The nanobody in these models covered a mostly helical surface of HpaR, the homoprotocatechuate degradation operon regulator from Thermaceae. One side was a greasy patch beside a short loop, and the other was an arginine-bearing helix near the C-terminus. All structures and binding outcomes here were computed, and none was measured.

Target: MTSSPDPDPLRLMNAFWQLRTLLAVRFGRRVEGETGINPKDFFALMAIDSGFSYPSDLAQHFMQPTYSVSRIVEGLTSAGLIEREFDESDARRTRLSLTPKGQEKLQAAKEVWRNEIRAVLRRLPLEHQEQLIQHLETLARLSREEPEG

Starting nanobody: QVQLVESGGSLVQPGGSLRLSCAASGRAFGRYAYGWFRQAPGKEREFVAAISGLFGYTNYADSAKGRFTLSRDNTKNTVYLQMNSLKPDDTAVYYCAAEAYDLTSSRPEEYDYWGQGTQVTVSS

Structure prediction before any mutation:
Amino acid sequence: MTSSPDPDPLRLMNAFWQLRTLLAVRFGRRVEGETGINPKDFFALMAIDSGFSYPSDLAQHFMQPTYSVSRIVEGLTSAGLIEREFDESDARRTRLSLTPKGQEKLQAAKEVWRNEIRAVLRRLPLEHQEQLIQHLETLARLSREEPEG
Amino acid sequence: QVQLVESGGSLVQPGGSLRLSCAASGRAFGRYAYGWFRQAPGKEREFVAAISGLFGYTNYADSAKGRFTLSRDNTKNTVYLQMNSLKPDDTAVYYCAAEAYDLTSSRPEEYDYWGQGTQVTVSS
């Protein structure tokens, strides 16, 4: 048992925790300050814009209960960022879409996020930026496999 | 579940242009990354380009950079590959594919759903 110099897995957990704080707190505050959109609203707008058009789709996407998603949807509607449309395929459902104001806010927020992340990544050599992204993507793919199956 | 139907493949002269379309059916278009792959006779499937469904960023093979542009229209649930400056080496069957984790992988084995392909022929 003398030949296994595996890095302690808690190092990964802590690094991920520190990066979460940077993304969720520091960048989120900058985005909200410049655009008025907090992180949860931003990701909801991204999802709706990309085709998650029903609250049940959002709940599945965020792994959140429907009532939690309903509160987000209600807030976005009240802020004039999304609207409900009658669903032709199911009269009991409403389809969500972004308003022009919602589109403008989403694009502004995306650009602020992009710029904040770019500024941090550029502290690494370009080759290391690419390797970091590829390793994270690989872990995400491998983690969807069923351990023990 | 998503079904993919490609269209737009044709015969063109070298230097010409084509736009391929990939219509996606199913719910939550933004759930998937959408990729284009191509296969010439006697060769393995080769990555061309992919676009994130949620984020919209693109990943291009070196052979496509500067000549091909991948885009999407969320209102039509469709992905487009604009191919310019076509060369005989671009001759292939082009396949649209969807990848469930939205990671724009360049590896065909990561893609869960595939269209039937559209033929592009570039000849003098």
């Amino acid at each position: 048992m003398t030949s296994s110099p595996d890095p302690d897995p808690l190092r990964l957990m802590n690094a991920f925790w520190q990066l979460r704080t940077l993304l969720a707190v520091r960048f989120g505050r900058r985005v909200e300050g410049e655009t008025g959109i907090n992180p949860k609203d931003f990701f909801a707008l991204m999802a709706i814009d990309s085709g998650f058009s029903y609250p049940s789709d959002l709940a599945q996407h965020f792994m959140q209960p429907t009532y939690s998603v309903s509160r987000i949807v209600e807030g976005l509607t009240s802020a004039g960022l999304i609207e409900r449309e009658f669903d032709e395929s199911d009269a009991r459902r409403t389809r969500l879409s972004l308003t022009p104001k919602g589109q403008e806010k989403l694009q502004a927020a995306k650009e602020v996020w992009r710029n904040e992340i770019r500024a941090v990544l550029r502290r690494l050599p370009l080759e290391h930026q690419e390797q970091l992204i590829q390793h994270l993507e690989t872990l995400a793919r491998l983690s969807r496999e069923e351990p023990e199956g | 579940q998503v079904q993919l139907v490609e269209s737009g493949g044709s015969l063109v002269q070298p230097g010409g242009s084509l736009r391929l379309s990939c219509a996606a059916s199913g719910r939550a278009f933004g759930r998937y990354a959408y990729g284009w792959f191509r296969q010439a006779p006697g060769k393995e499937r080769e990555f061309v380009a992919a676009i994130s469904g949620l984020f919209g960023y693109t990943n291009y093979a070196d052979s496509a950079k500067g000549r091909f542009t991948l885009s999407r229209d969320n209102t039509k649930n469709t992905v487009y590959l604009q191919m310019n400056s076509l060369k005989p080496d671009d001759t292939a069957v082009y396949y649209c594919a969807a990848e469930a984790y939205d990671l724009t992988s360049s590896r065909p084995e990561e893609y869960d759903y595939w269209g039937q392909g559209t033929q592009v022929t570039v000849s003098s």

Numbering is sequential along each chain, not an antibody scheme. Every swap was in the nanobody, and each variant was built on and compared with the parent, the best design up to then.

## Variant 1

R31F replaced a CDR1 arginine resting on target Phe52, L54V a CDR2 leucine against target Met46 and Ala47, and L103I a CDR3 leucine against target Ala140 and Arg141. The predicted verdict was greatly reduced binding. No reliable pose emerged, so the contacts could not explain the loss.

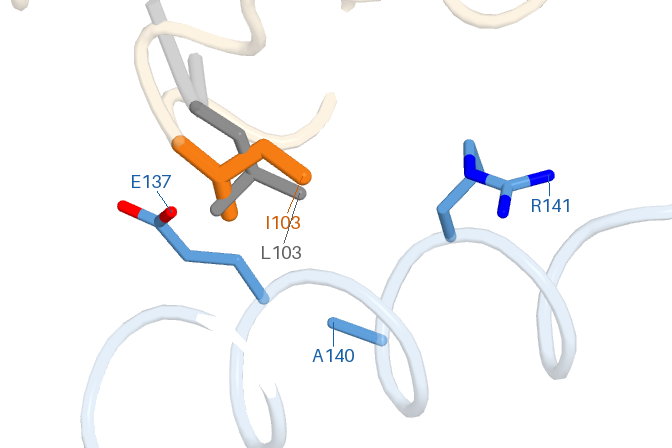
L103I near target Glu137, Ala140 and Arg141, with the old side chain gray, the new one orange and target residues blue. These views use one predicted model apiece and draw its polar contacts as dashes; the text counts only contacts that most of the models share.

## Variant 2

R27S removed a CDR1 salt bridge to target Asp57, along with a like charge near target Arg93. L54F, Y101I and L103I changed residues lying on the target's Met46/Ala47, Arg144 and Ala140/Arg141, respectively. Together they made predicted binding about the same, and the parent stayed.

The pose shifted. Ser27 had no steady partner, but Phe54 added target Phe52 and His61, Ile101 added Ala140 and Arg141, and Ile103 moved to Glu137. Binder Asp112 also paired with target Arg144. These gains may have offset the lost bridge.

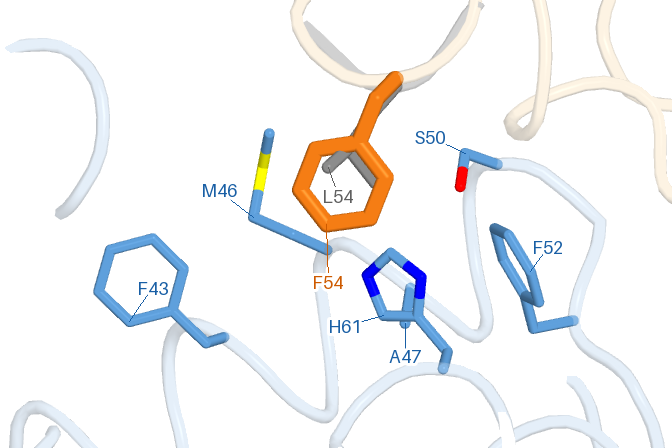
L54F among target Met46, Ala47, Phe52 and His61.

## Variant 3

R27E reversed the charge facing target Asp57, and G30W replaced a glycine whose backbone hydrogen-bonded to that of target Ser50. F55E and Y101G removed rings from target Met46 and Arg144. Predicted affinity went far down, with no dependable pose. Putting carboxylates beside an aspartate and on a greasy patch may have been costly.

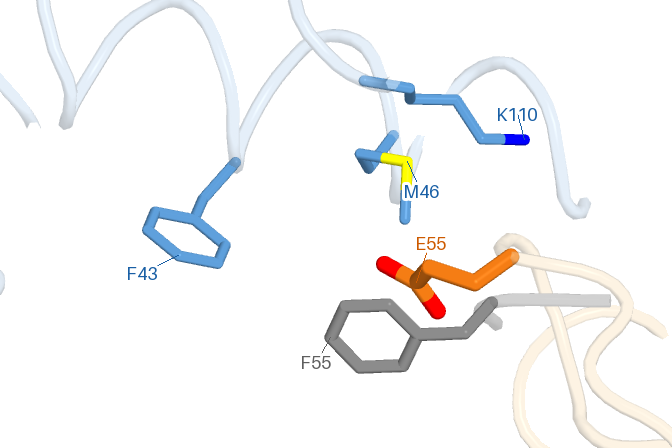
F55E near target Phe43, Met46 and Lys110, overlaid on the parent's pose.

## Variant 4

A28V enlarged an alanine touching target Phe52, L54T made the contact with target Met46 and Ala47 more polar, and E110N removed CDR3's salt bridge to target Arg141. The modelled association seemed to deteriorate sharply. The complex was too uncertain to interpret, though shortening Leu54 had now featured in two large losses.

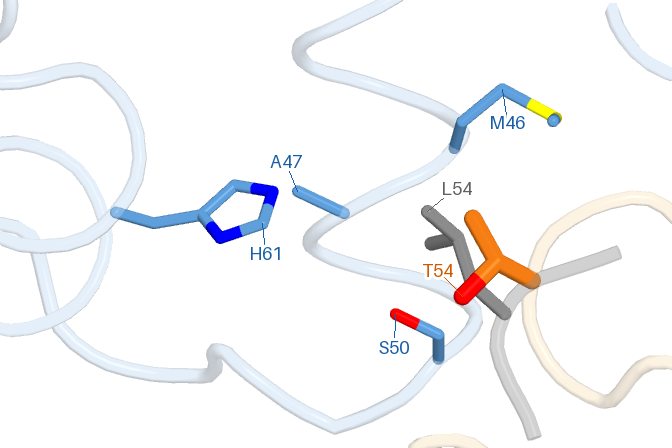
L54T beside target Met46, Ala47, Ser50 and His61.

## Variant 5

F29L changed a residue grazing target Ser50 and Gly51, while G30S altered the backbone partner of Ser50. R31D and F55Y changed the residues on target Phe52 and Met46. The expected effect on binding was a large reduction, without a trustworthy pose. Glycine allows backbone angles that serine resists, which may have mattered.

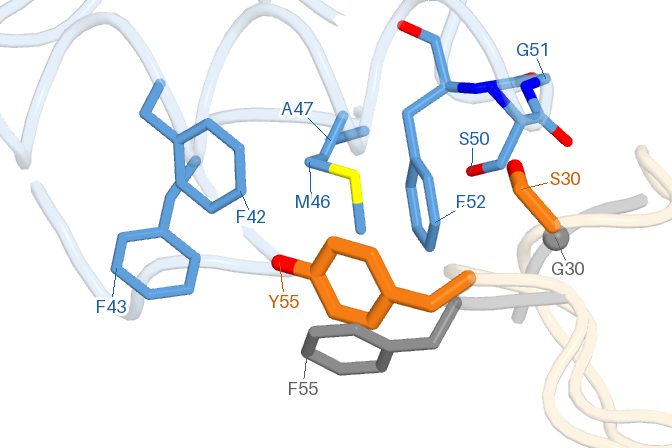
F55Y and G30S near target Met46, Ser50 and Phe52, overlaid on the parent's pose.

## Variant 6

R27E put an acid opposite target Asp57, R31M removed the charge over target Phe52, F55Y added a hydroxyl by target Met46, and Y101F removed one by target Arg144. Predicted binding was judged far worse. No pose was convincing, and both R27E and F55Y had appeared in earlier losses, so the cause stayed unclear.

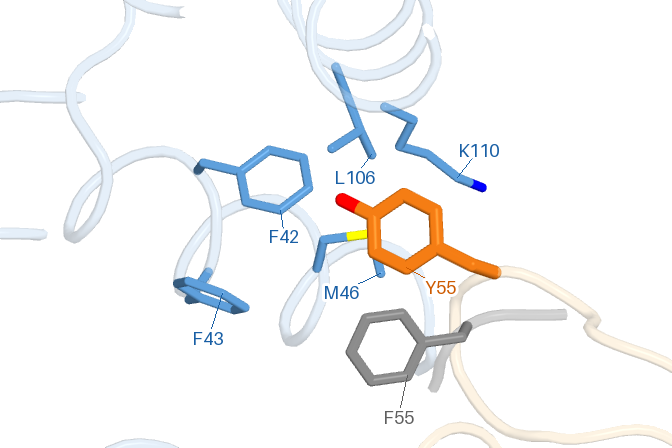
F55Y near target Phe42, Phe43 and Met46, overlaid on the parent's pose.

## Variant 7

A28P changed the alanine on target Phe52, and G53S a CDR2 glycine skimming target Ser50. F55W enlarged the ring on target Met46, while E110Y replaced the acid paired with target Arg141. The predicted verdict was improved binding, and this became the parent.

Trp55 reached beyond Met46 to target Phe42, Phe43 and Trp113. Pro28 lay against Phe52 and Asp57, Tyr110 leaned on Arg141, and Ser53 still only skimmed Ser50. Binder Leu54 gained a backbone hydrogen bond to target Lys110, while framework Arg72 met target Ser50 and Asn74 bonded to the backbone of target Ile48. A broad indole filling an aromatic hollow was a plausible explanation, though it was not tested alone.

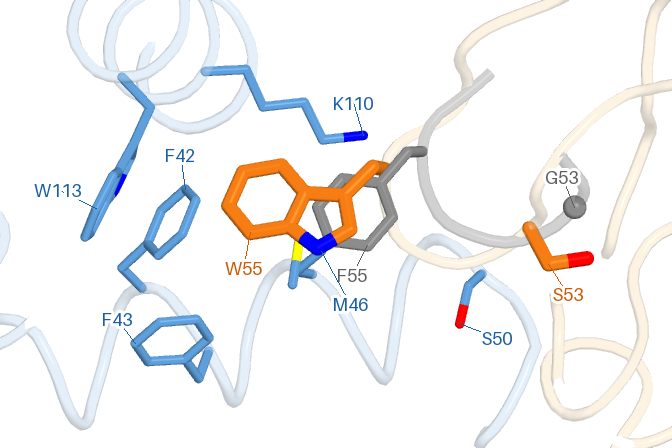
F55W and G53S with target Phe42, Phe43, Met46, Ser50 and Trp113.

## Variant 8

W55F shrank the ring in that hollow. In CDR3, A100T changed a residue with no steady partner, L103I the leucine on target Ala140 and Arg141, and T104V a threonine with a backbone hydrogen bond to Arg141. These made predicted binding weaker.

Phe55 kept only Met46, and Leu54 lost its bond to target Lys110. Thr100 brushed Arg144, Ile103 sat on Glu137 and Ala140, and Val104 lost steady contact. The emptier hollow probably contributed.

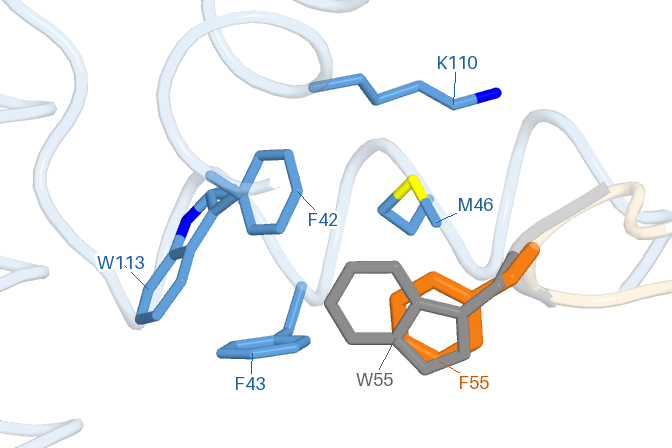
W55F among target Phe42, Phe43, Met46 and Trp113.

## Variant 9

P28R replaced the proline on target Phe52 and Asp57, and E99D shortened a CDR3 acid paired with target Arg144. Y101F and L103V trimmed the residues on target Arg144 and Ala140/Arg141. Predicted affinity fell steeply.

Arg28 bridged to Asp57 and Asp99 to Arg141. Phe101 touched both target arginines, Val103 moved to Glu137, and Tyr110 gained a backbone bond to Arg141. However, binder Arg27 left target Tyr54, Leu54 lost its bond to Lys110, and Arg72 lost one to Ser50. The new salt bridges apparently could not make up for the disturbed fit.

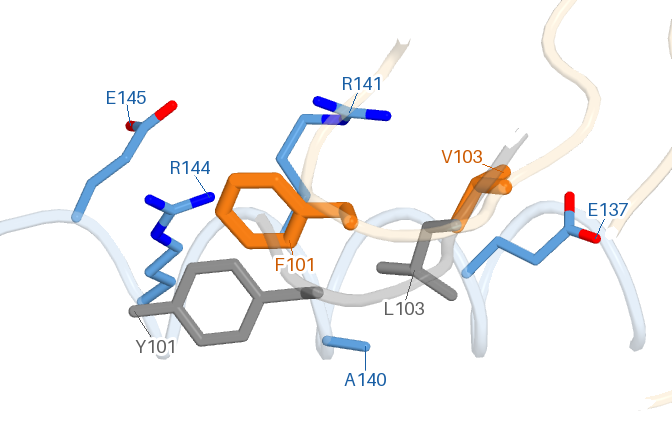
Y101F and L103V along target Glu137, Ala140, Arg141 and Arg144.

## Variant 10

R27M and R31F replaced the arginines on target Tyr54 and Phe52, and W55I took the indole out of the hollow. The modelled association seemed to weaken greatly, leaving no credible pose. Isoleucine is greasy but probably too short to span the same site.

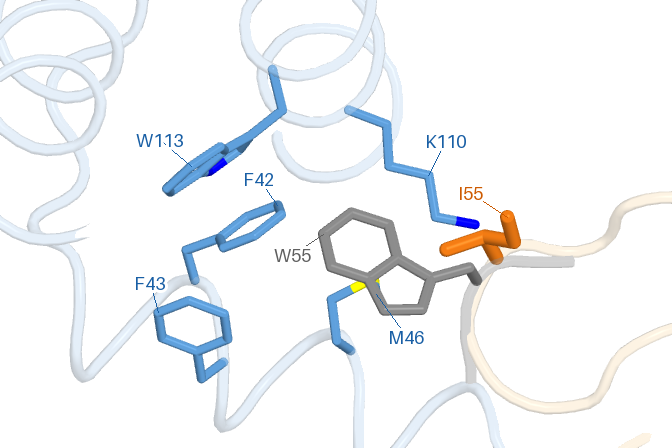
W55I near target Phe42, Phe43, Met46 and Trp113.

## Variant 11

P28A, W55F and Y110E restored the starting residues facing the target's Phe52, hollow and Arg141. The expected effect on binding was a large reduction, and the pose was unresolved. Only G53S remained from variant 7, so that swap alone did not reproduce the gain.

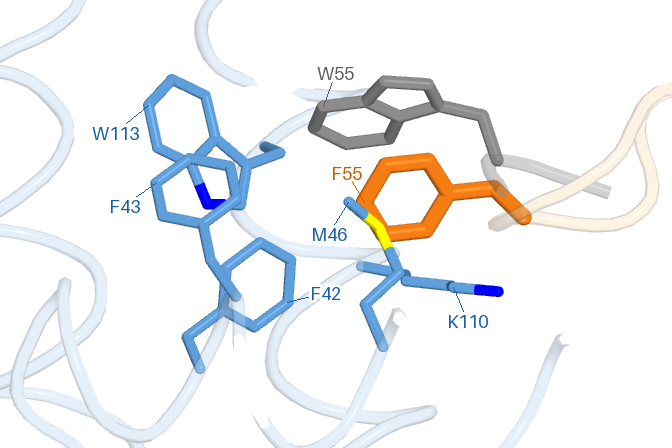
W55F near target Phe42, Met46 and Trp113, overlaid on the parent's pose.

## Variant 12

R31K changed the residue on target Phe52, and G56P stiffened a CDR2 position lacking steady contact. Y101D and Y110H replaced the tyrosines on target Arg144 and Arg141. Predicted binding was judged much worse, with no reliable placement. Those arginines may prefer broad rings to lie against, but the proline could equally have distorted CDR2.

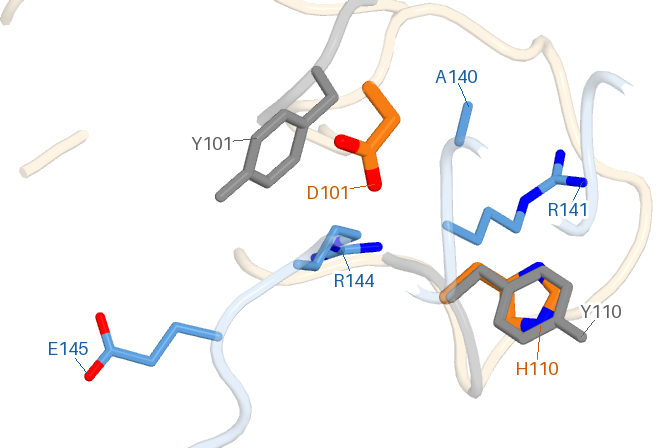
Y110H and Y101D near target Arg141 and Arg144, overlaid on the parent's pose.

## Variant 13

G30Y added a ring at the backbone contact with target Ser50, Y101W enlarged the one on target Arg144, and S105E put an acid where CDR3 grazed target Arg141. The predicted verdict was sharply reduced binding. No pose held up, but every Gly30 replacement had now accompanied a large loss, suggesting a tight or conformationally demanding spot.

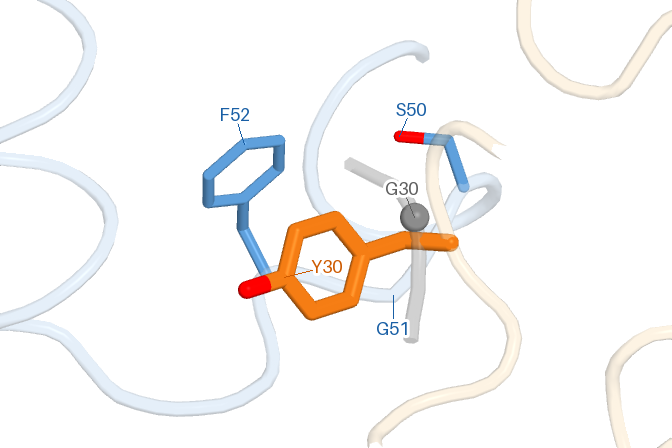
G30Y beside target Ser50, Gly51 and Phe52.

## Variant 14

S53P changed the serine skimming target Ser50, L103T the leucine on target Ala140 and Arg141, and Y110M the tyrosine on Arg141. They made predicted binding far weaker, with no usable pose. Proline may have bent the loop carrying Trp55, or CDR3 may have covered the helix less well.

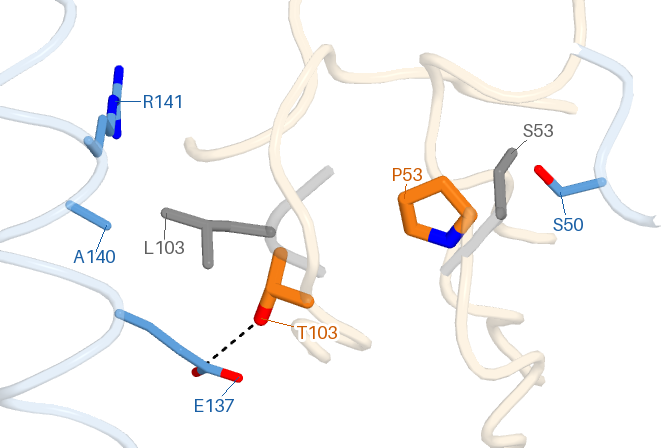
L103T and S53P with target Ser50, Glu137, Ala140 and Arg141.

## Variant 15

F29Y added a hydroxyl to the ring grazing target Ser50 and Gly51. E99L removed a salt bridge to target Arg144, and T104Y replaced the threonine bonded to target Arg141. Predicted affinity went up, and all three swaps were kept.

Tyr29 still only grazed its neighbours, Leu99 brushed Arg144, and Tyr104 brushed Glu137. Framework Arg72 and Asn74 lost their bonds to the backbones of target Ser50 and Ile48, and Asn74 left Gly51. The contacts did not explain the gain.

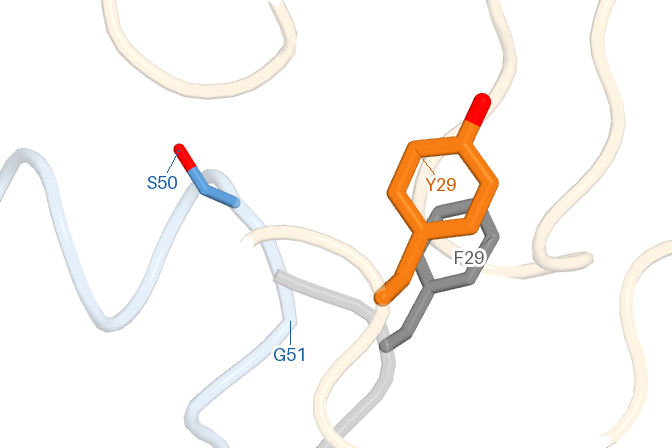
F29Y beside target Ser50 and Gly51.

## The resulting design

Variant 15 was the best overall, carrying A28P, F29Y, G53S, F55W, E99L, T104Y and E110Y. It was predicted to bind far better than the start, with moderate confidence in its interface.

Final nanobody: QVQLVESGGSLVQPGGSLRLSCAASGRPYGRYAYGWFRQAPGKEREFVAAISSLWGYTNYADSAKGRFTLSRDNTKNTVYLQMNSLKPDDTAVYYCAALAYDLYSSRPEYYDYWGQGTQVTVSS

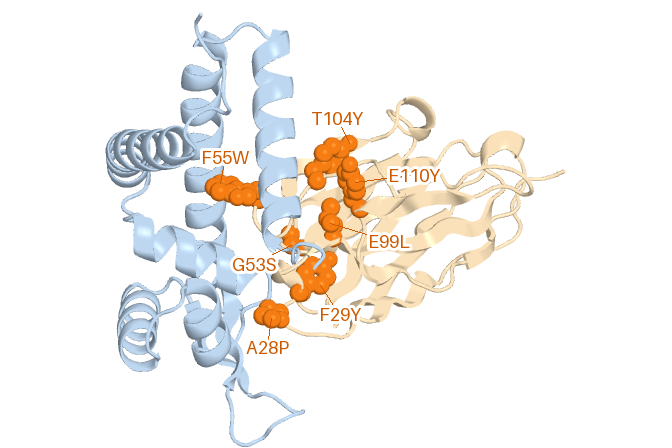
The final complex, with the target pale blue, the binder pale orange and side chains differing from the start as orange spheres.

## What this target wants from a binder

The predictions favored a large aromatic at binder position 55, where tryptophan finally sat against target Phe42, Met46, Lys110 and Trp113. Beside it they favored a sizeable hydrophobe at 54, on Met46. In CDR1, Arg27 paired with target Asp57, compact Pro28 covered Phe52, and Gly30 bonded backbone to backbone with Ser50. Framework Arg72 and Asn74 engaged target Asp49.

Along the C-terminal helix, the models favored rings and greasy side chains: Tyr101 on target Arg144, Leu103 on Ala140 and Arg141, and Tyr110 on Arg141. Binder Asp112 bridged to Arg144, but the acids at 99 and 110 were dispensable in the combinations kept.

The predictions disfavored variants that replaced Gly30 or Arg31, shrank 54 or 55, put an acid at 27, or introduced proline into CDR2. Because these swaps always came in groups, each preference remained an inference.